Changing an antibody Fv against a class D sortase

Our target is a class D sortase, or possibly one domain of it, from an unclassified Ruminococcus: MGSLFFSNTEKNFSEKYNNIFVPVNEETKPVENKETIKLSEIEFPSYGDQFGELIIEDCQINTKLFFGDNDIALNNGVGLYNGSAIPGYGKTILIGGHNNTYFNGLKYAQTGQQILIRTSYGNYKYEITDVQIKNYNDKSAYDLAADKENLILYTCYPFDELGLTPKRCFVYAKPLSSNIQIDKTK

We start from this Fv, numbered sequentially along each chain, with heavy and light residues marked H: and L: and target residues left unprefixed: VH: EVKLVESGGGLVQPGGSRKLSCAASGFTFDDYMMAWVRQAPGKGPEWVAFIFNFIIVGYYADTVTGRFTISRENAKNTLYLEMSSLRSEDTAMYYCARAEHDFDGGITFDYWGQGTSVTVSS VL: DVVMTQTPLSLPVSLGDQASISCRSSQSLLNSWGGDLLHWYLQKPGQSPKLLIYKVSDRFSGVPDRFSGSGSGTDFTLKISRVEAEDLGVYFCSQSKNYPITFGGGTKLEIK

Computed backbone of the complex, before any changes:
Amino acid sequence: MGSLFFSNTEKNFSEKYNNIFVPVNEETKPVENKETIKLSEIEFPSYGDQFGELIIEDCQINTKLFFGDNDIALNNGVGLYNGSAIPGYGKTILIGGHNNTYFNGLKYAQTGQQILIRTSYGNYKYEITDVQIKNYNDKSAYDLAADKENLILYTCYPFDELGLTPKRCFVYAKPLSSNIQIDKTK
Amino acid sequence: EVKLVESGGGLVQPGGSRKLSCAASGFTFDDYMMAWVRQAPGKGPEWVAFIFNFIIVGYYADTVTGRFTISRENAKNTLYLEMSSLRSEDTAMYYCARAEHDFDGGITFDYWGQGTSVTVSS
Amino acid sequence: DVVMTQTPLSLPVSLGDQASISCRSSQSLLNSWGGDLLHWYLQKPGQSPKLLIYKVSDRFSGVPDRFSGSGSGTDFTLKISRVEAEDLGVYFCSQSKNYPITFGGGTKLEIK
Repeated sequence: MGSLFFSNTEKNFSEKYNNIFVPVNEETKPVENKETIKLSEIEFPSYGDQFGELIIEDCQINTKLFFGDNDIALNNGVGLYNGSAIPGYGKTILIGGHNNTYFNGLKYAQTGQQILIRTSYGNYKYEITDVQIKNYNDKSAYDLAADKENLILYTCYPFDELGLTPKRCFVYAKPLSSNIQIDKTK
Repeated sequence: EVKLVESGGGLVQPGGSRKLSCAASGFTFDDYMMAWVRQAPGKGPEWVAFIFNFIIVGYYADTVTGRFTISRENAKNTLYLEMSSLRSEDTAMYYCARAEHDFDGGITFDYWGQGTSVTVSS
Repeated sequence: DVVMTQTPLSLPVSLGDQASISCRSSQSLLNSWGGDLLHWYLQKPGQSPKLLIYKVSDRFSGVPDRFSGSGSGTDFTLKISRVEAEDLGVYFCSQSKNYPITFGGGTKLEIK
């Protein structure tokens, strides 16, 4: 059962969603009648499929963002932590990636740099506010129950060390703008 | 105290339908993924489905894909499993489970309800 | 699917004995973050399963320290240093490294 599901995931996203992404150079805008989408109307991919793209130009990062953080997803990009919120939901978004591949560029992360997340339902911009090094099991690194949208990226630390390490680099960011609001009402 | 209470089981004929419910209390329901896990008599547990807490999307074992639908109503603290085209091999105790994902870990089922029995028999 | 094989199927003990339960997986459970995604559950008679140990060796809240887990890759062991009456039941291992999540068939810990 499970092996076929995971082996086909990334091809299907590229063909299915290629035409619905907002162009990278298009700024998110306030609109007079701000566009909204109900959470129930968002078409999510299967677990482990590509959900969007994550771009941090100042860190030379332009990578696929997967719906889930399993090994298949992280071998092909970066992934939403299981139980993380999505961009626009108004809670914590937690995204992981490997320090020697897709999140290697986080070694250049600094306060004030911008993060763009493109999804099938909208584009979201964030601004980096802090970078911290913490143990892998330090639960104070994030709060999934936070009632205010915040973005956290994480990867192994140090960045260029081979093998598994007990430290993680956490990059914290606040929302700047978006072109689609999520309506969480029924 | 975390509490999960399943209901809706019973005897059903092959090809029939059932809707299971799970009432949750003692925790903030929409902060957690939820799952259904079933256990046939004398067998180990079998994961059936899980559903994310915020994006309301369900994922299924192959054995039930296309026949079962997991859903949740966060405002009511309730998890559901709609079962259709039931087969004798679906006979089991069905447990509602709270799913937890540690930072570097996979999915664990840290609290389980007492279960509701579904028997598929002609 | 990852097949989880437990031995023994039944483990009769006297109270106060040490008990040891084996779990083998058909594939490595080591994930790319460095943890083995192997978990243990206990199902006491007439009850639902309860989480006992996660990620090989981490005890869930309220689990006594007489329970310990070890192993890596494909071979894992649960030990109980001194069995008490409340420890009787069926022990299941589970993996969450690969989709679908799978469980072992169980090891019944029972009094001689």

Every structure and every shift in binding here is computed, and none has been checked by experiment.

We begin with H:D104E, which is predicted to bind about as well as the starting design, our first template. The aspartate in CDR-H3 forms a salt bridge with R168. Glutamate keeps that bridge and adds a hydrogen bond to Y154, to no apparent benefit. Either acid seems to serve, and we keep the aspartate.

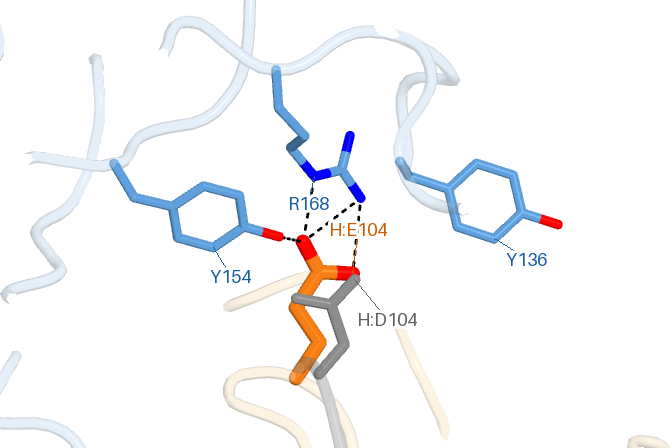
H:D104E beside Y136, Y154 and R168, with the old side chain in gray, the new one in orange and target residues in blue. Dashes in these pictures mark polar contacts in a single prediction; the text counts only contacts that most of the models share.

Round two combines H:I55M, H:Y59F and L:L30Y, and we'd expect weaker binding than the template's. In CDR-H2, H:I55 lies against F44, F67 and I86, while H:Y59 hydrogen-bonds to the P45 backbone and rests on S46, Y47 and F67. L:L30 only grazes D71. The variant cannot be placed reliably on the target, and we can't single out a culprit, so we drop all three changes.

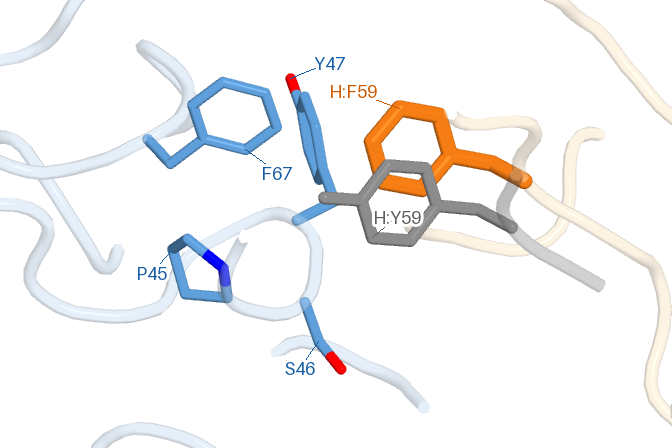
H:Y59F with P45, S46, Y47 and F67.

With H:H101L, predicted recognition of the target is far poorer than the template's. This CDR-H3 histidine nestles against Y81 and N82, hydrogen-bonding to Y81 through its backbone and also to N82. The leucine variant gives no trustworthy structure, but its side chain cannot form hydrogen bonds, so a polar ring probably matters here. The histidine stays.

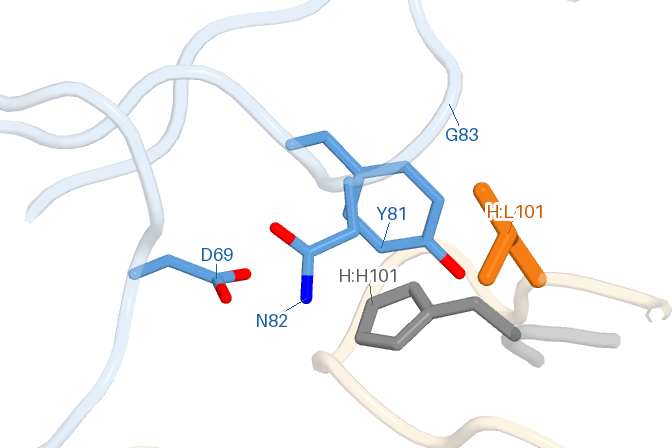
H:H101L among D69, Y81, N82 and G83.

Next is H:F54D, predicted to bind far worse than the template. The CDR-H2 phenylalanine lies against A85, Y89 and K91. You might imagine an aspartate pairing with that lysine, but no dependable binding mode emerges. Trading a broad nonpolar ring for a small charged group probably sacrifices too much buried surface, and we keep the ring.

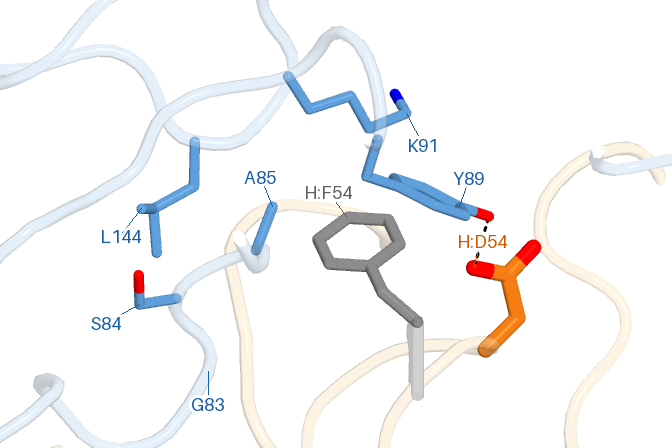
H:F54D near S84, A85, Y89 and K91.

For H:V57Y, a little further along that loop, we'd expect weaker binding than the template's. Valine and tyrosine both touch F44, but the neighbors shift: H:F52 picks up N82, and H:I55 loses I86. The bulky ring may disturb how the loop sits on this hydrophobic patch. We stay with valine.

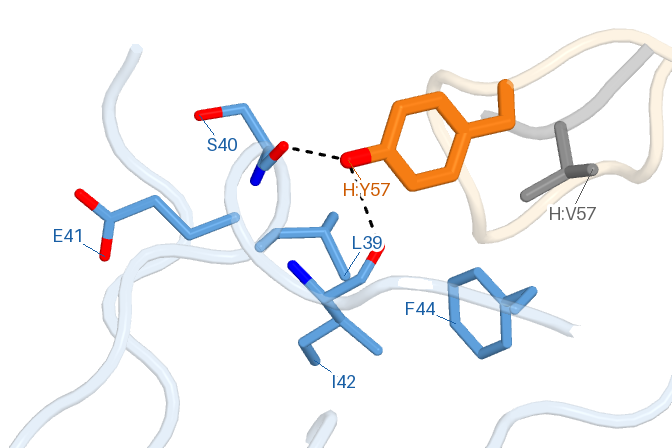
H:V57Y alongside L39, S40, I42 and F44.

In the H:F103K variant, modelled recognition is poorer than the template's. The phenylalanine reaches from CDR-H3 into a largely aromatic pocket made of Y81, L94, Y142, Y154 and F170. With lysine, the placement of the antibody becomes uncertain. Burying a charge among those side chains is likely to be costly, and we set the change aside.

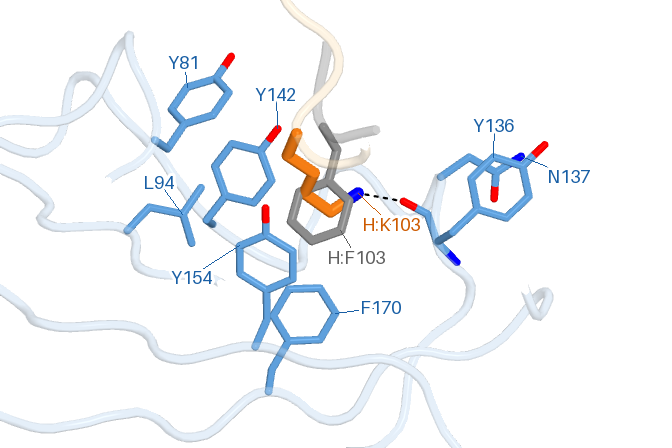
H:F103K with Y81, L94, Y142, Y154 and F170.

Round seven tries L:K97P in CDR-L3, predicted to bind about as well as the template. Proline gives up the lysine's salt bridge to D71 and just brushes N70. Elsewhere, H:H101 gains a hydrogen bond to the N82 backbone, and L:W33 reaches G96. Either the bridge is worth little or these contacts make up for it. The template stands.

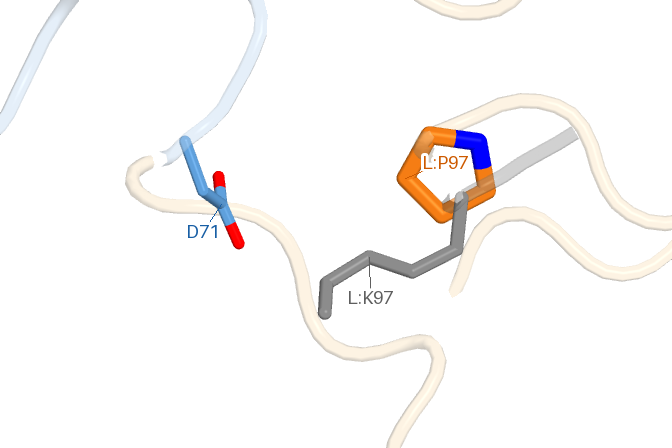
L:K97P next to D71.

For H:D31V, in CDR-H1, we'd expect much stronger binding than the template's. The aspartate touches A145, whereas valine lies against both L144 and A145, although H:M33 slips away from G83. Leucine and alanine side chains offer a carboxylate nothing to pair with, so a small hydrophobic residue plausibly suits them much better. This variant becomes the template.

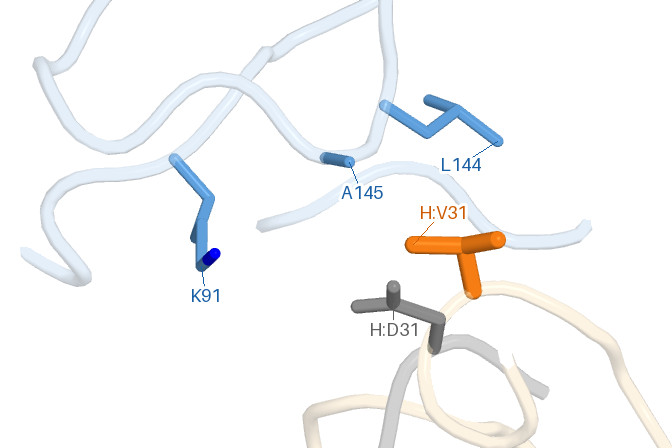
H:D31V near K91, L144 and A145.

With H:V57L, H:Y59F and L:Y99K together, predicted recognition roughly equals the new template's. Leucine extends the contact at H:57 from F44 to F67 as well. Phenylalanine at H:59 keeps Y47 but loses S46, F67 and the hydrogen bond to P45. At L:99, tyrosine rests on Y47 in this template, and lysine finds no lasting partner. Meanwhile H:M33 regains G83 and L:S32 settles against D71. Gains and losses may cancel, and we carry none of these changes forward.

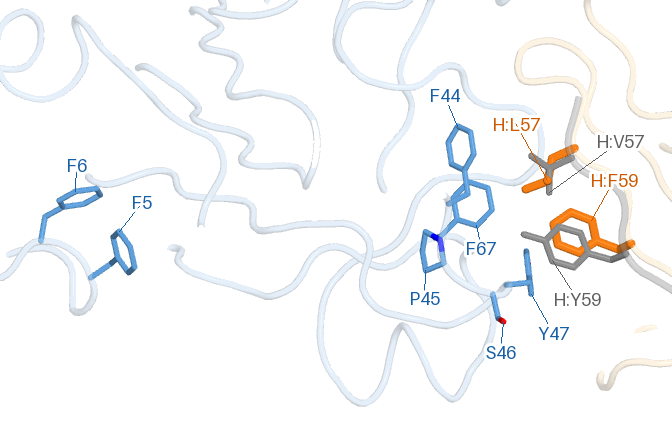
H:Y59F and H:V57L with F44, P45, S46, Y47 and F67.

Round ten makes L:V56A, which is predicted to bind about as well as the template. Neither valine nor alanine at this CDR-L2 position holds a contact with the target, so trimming the side chain presumably leaves the interface alone. We keep valine.

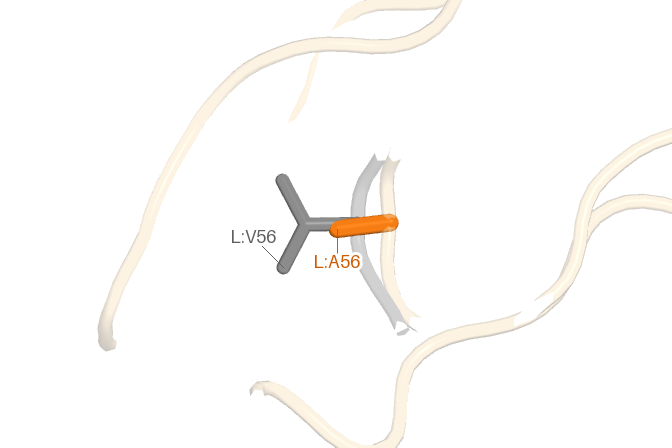
L:V56A, with no target residue near enough to be drawn.

For the combination of H:V31D, H:F52Y and L:Y99F, we'd expect much weaker binding than the template's. The returning aspartate loses L144 and hardly reaches A145. At H:52, tyrosine gives up the phenylalanine's contacts with Y47 and F67 for a hydrogen bond to N82. Phenylalanine at L:99 adds L4 and F5 to its contact with Y47, and H:M33 regains G83. Round eight makes the aspartate a likely contributor, but H:F52Y also sheds aromatic contacts, and we can't apportion the loss. The template is unchanged.

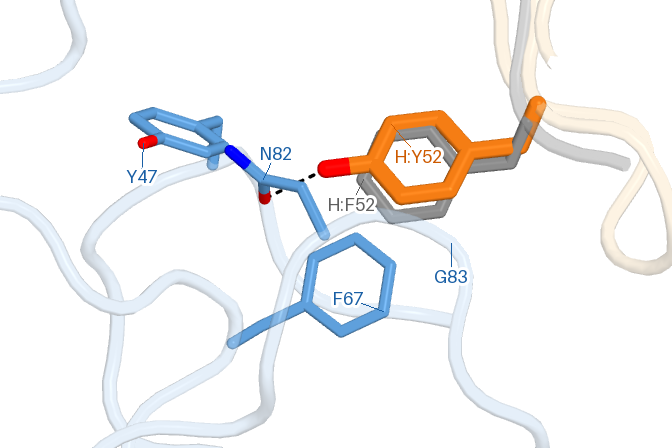
H:F52Y among Y47, F67, N82 and G83.

In the H:I107D variant, predicted recognition improves on the template's. Both isoleucine and aspartate only skim N82 from CDR-H3, and the contact that does appear is elsewhere, between H:M33 and G83. A polar side chain may be more comfortable beside an asparagine, but these contacts don't really explain the gain. We take this as the template.

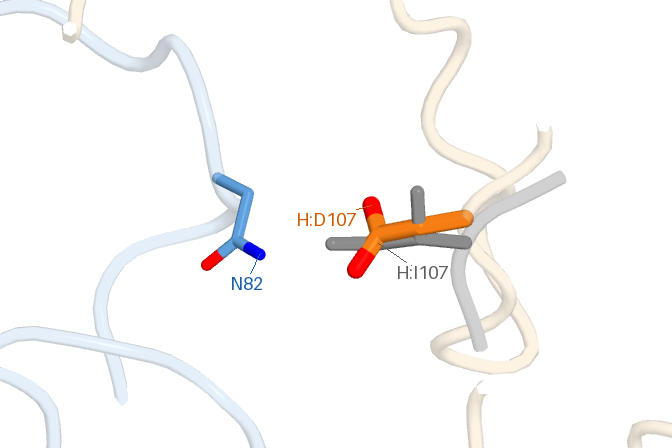
H:I107D beside N82.

Round thirteen brings together H:G58S, H:F103L and L:I101Y, and is predicted to bind better than the template. Leucine at H:103 loses L94 but keeps Y81, Y142, Y154 and F170, and its backbone now hydrogen-bonds to Y154. Neither glycine nor serine at H:58 engages the target, yet next door H:I56 gains L39 and S40, and H:V57 gains F67, so the serine may reshape CDR-H2. At L:101, tyrosine brushes N82 where isoleucine made no lasting contact. We can't credit any one change, and all three enter the template.

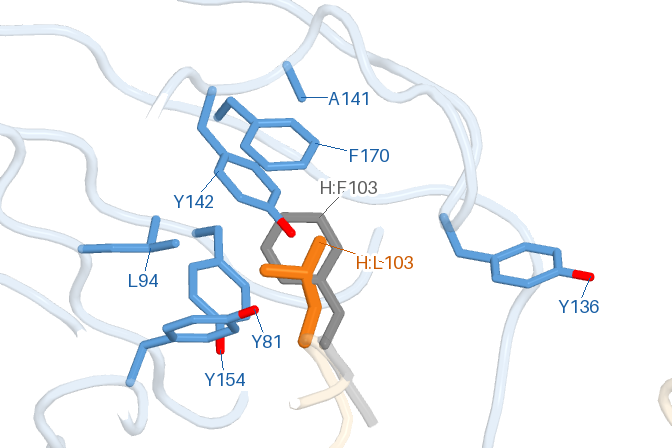
H:F103L with Y81, L94, Y142, Y154 and F170.

For H:L103V, we'd expect binding on par with the template's. The smaller valine no longer reaches F170, but keeps Y81, Y142, Y154 and the backbone hydrogen bond. The pocket seems to tolerate nonpolar side chains of different sizes. We keep leucine.

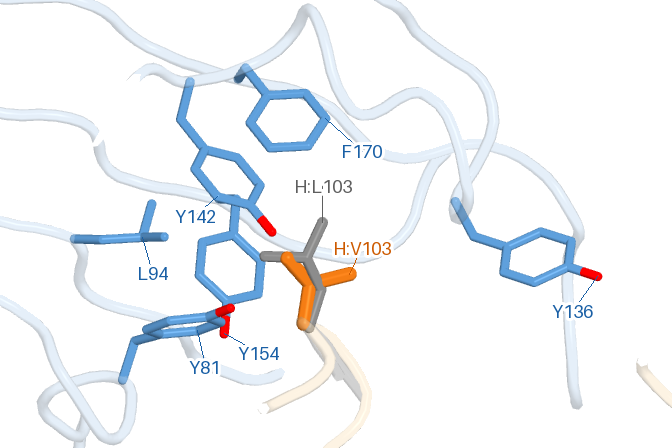
H:L103V with Y81, Y142, Y154 and F170.

That leaves the round thirteen design as the best overall, predicted to bind far better than the start. It carries H:D31V, H:G58S, H:F103L, H:I107D and L:I101Y, and reads: VH: EVKLVESGGGLVQPGGSRKLSCAASGFTFDVYMMAWVRQAPGKGPEWVAFIFNFIIVSYYADTVTGRFTISRENAKNTLYLEMSSLRSEDTAMYYCARAEHDLDGGDTFDYWGQGTSVTVSS VL: DVVMTQTPLSLPVSLGDQASISCRSSQSLLNSWGGDLLHWYLQKPGQSPKLLIYKVSDRFSGVPDRFSGSGSGTDFTLKISRVEAEDLGVYFCSQSKNYPYTFGGGTKLEIK

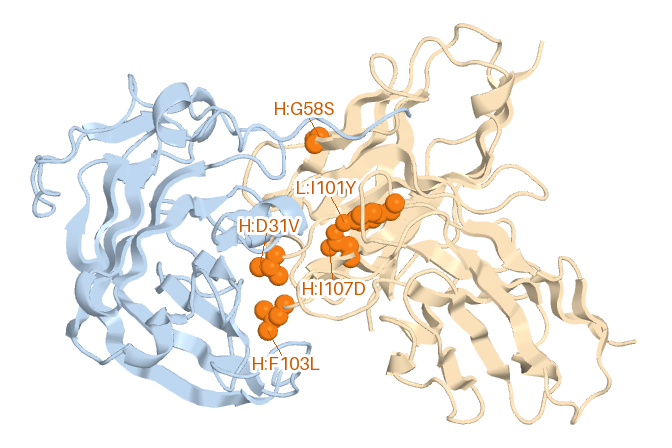
The whole final complex, with the target in pale blue, the binder in pale orange and side chains that differ from the start as orange spheres.

So what does this target want? The predictions favor nonpolar side chains on its hydrophobic patches. That means a small one at H:31 against L144 and A145, the largest gain we can assign to a single change, and phenylalanine at H:54 against A85, Y89 and K91. The pocket lined by Y81, Y142 and Y154 takes leucine or valine at H:103, with no apparent need for a ring. The final model also has H:F52, H:I55 and H:V57 covering the patch around F44, Y47 and F67.

Around N82, the predictions favor polar residues: histidine at H:101 and aspartate at H:107, both hydrogen-bonded to it in the final model. Either acid at H:104 pairs with R168. On the light chain, L:S32 hydrogen-bonds to D71 and H98, and L:W33 lies against L74, H98, Y154 and C156, though no round tests either one. L:K97 and L:V56 look more forgiving.

What the predictions advise against is aspartate at H:31 or H:54, lysine in the H:103 pocket, a bulky tyrosine at H:57, and leucine in place of the histidine at H:101.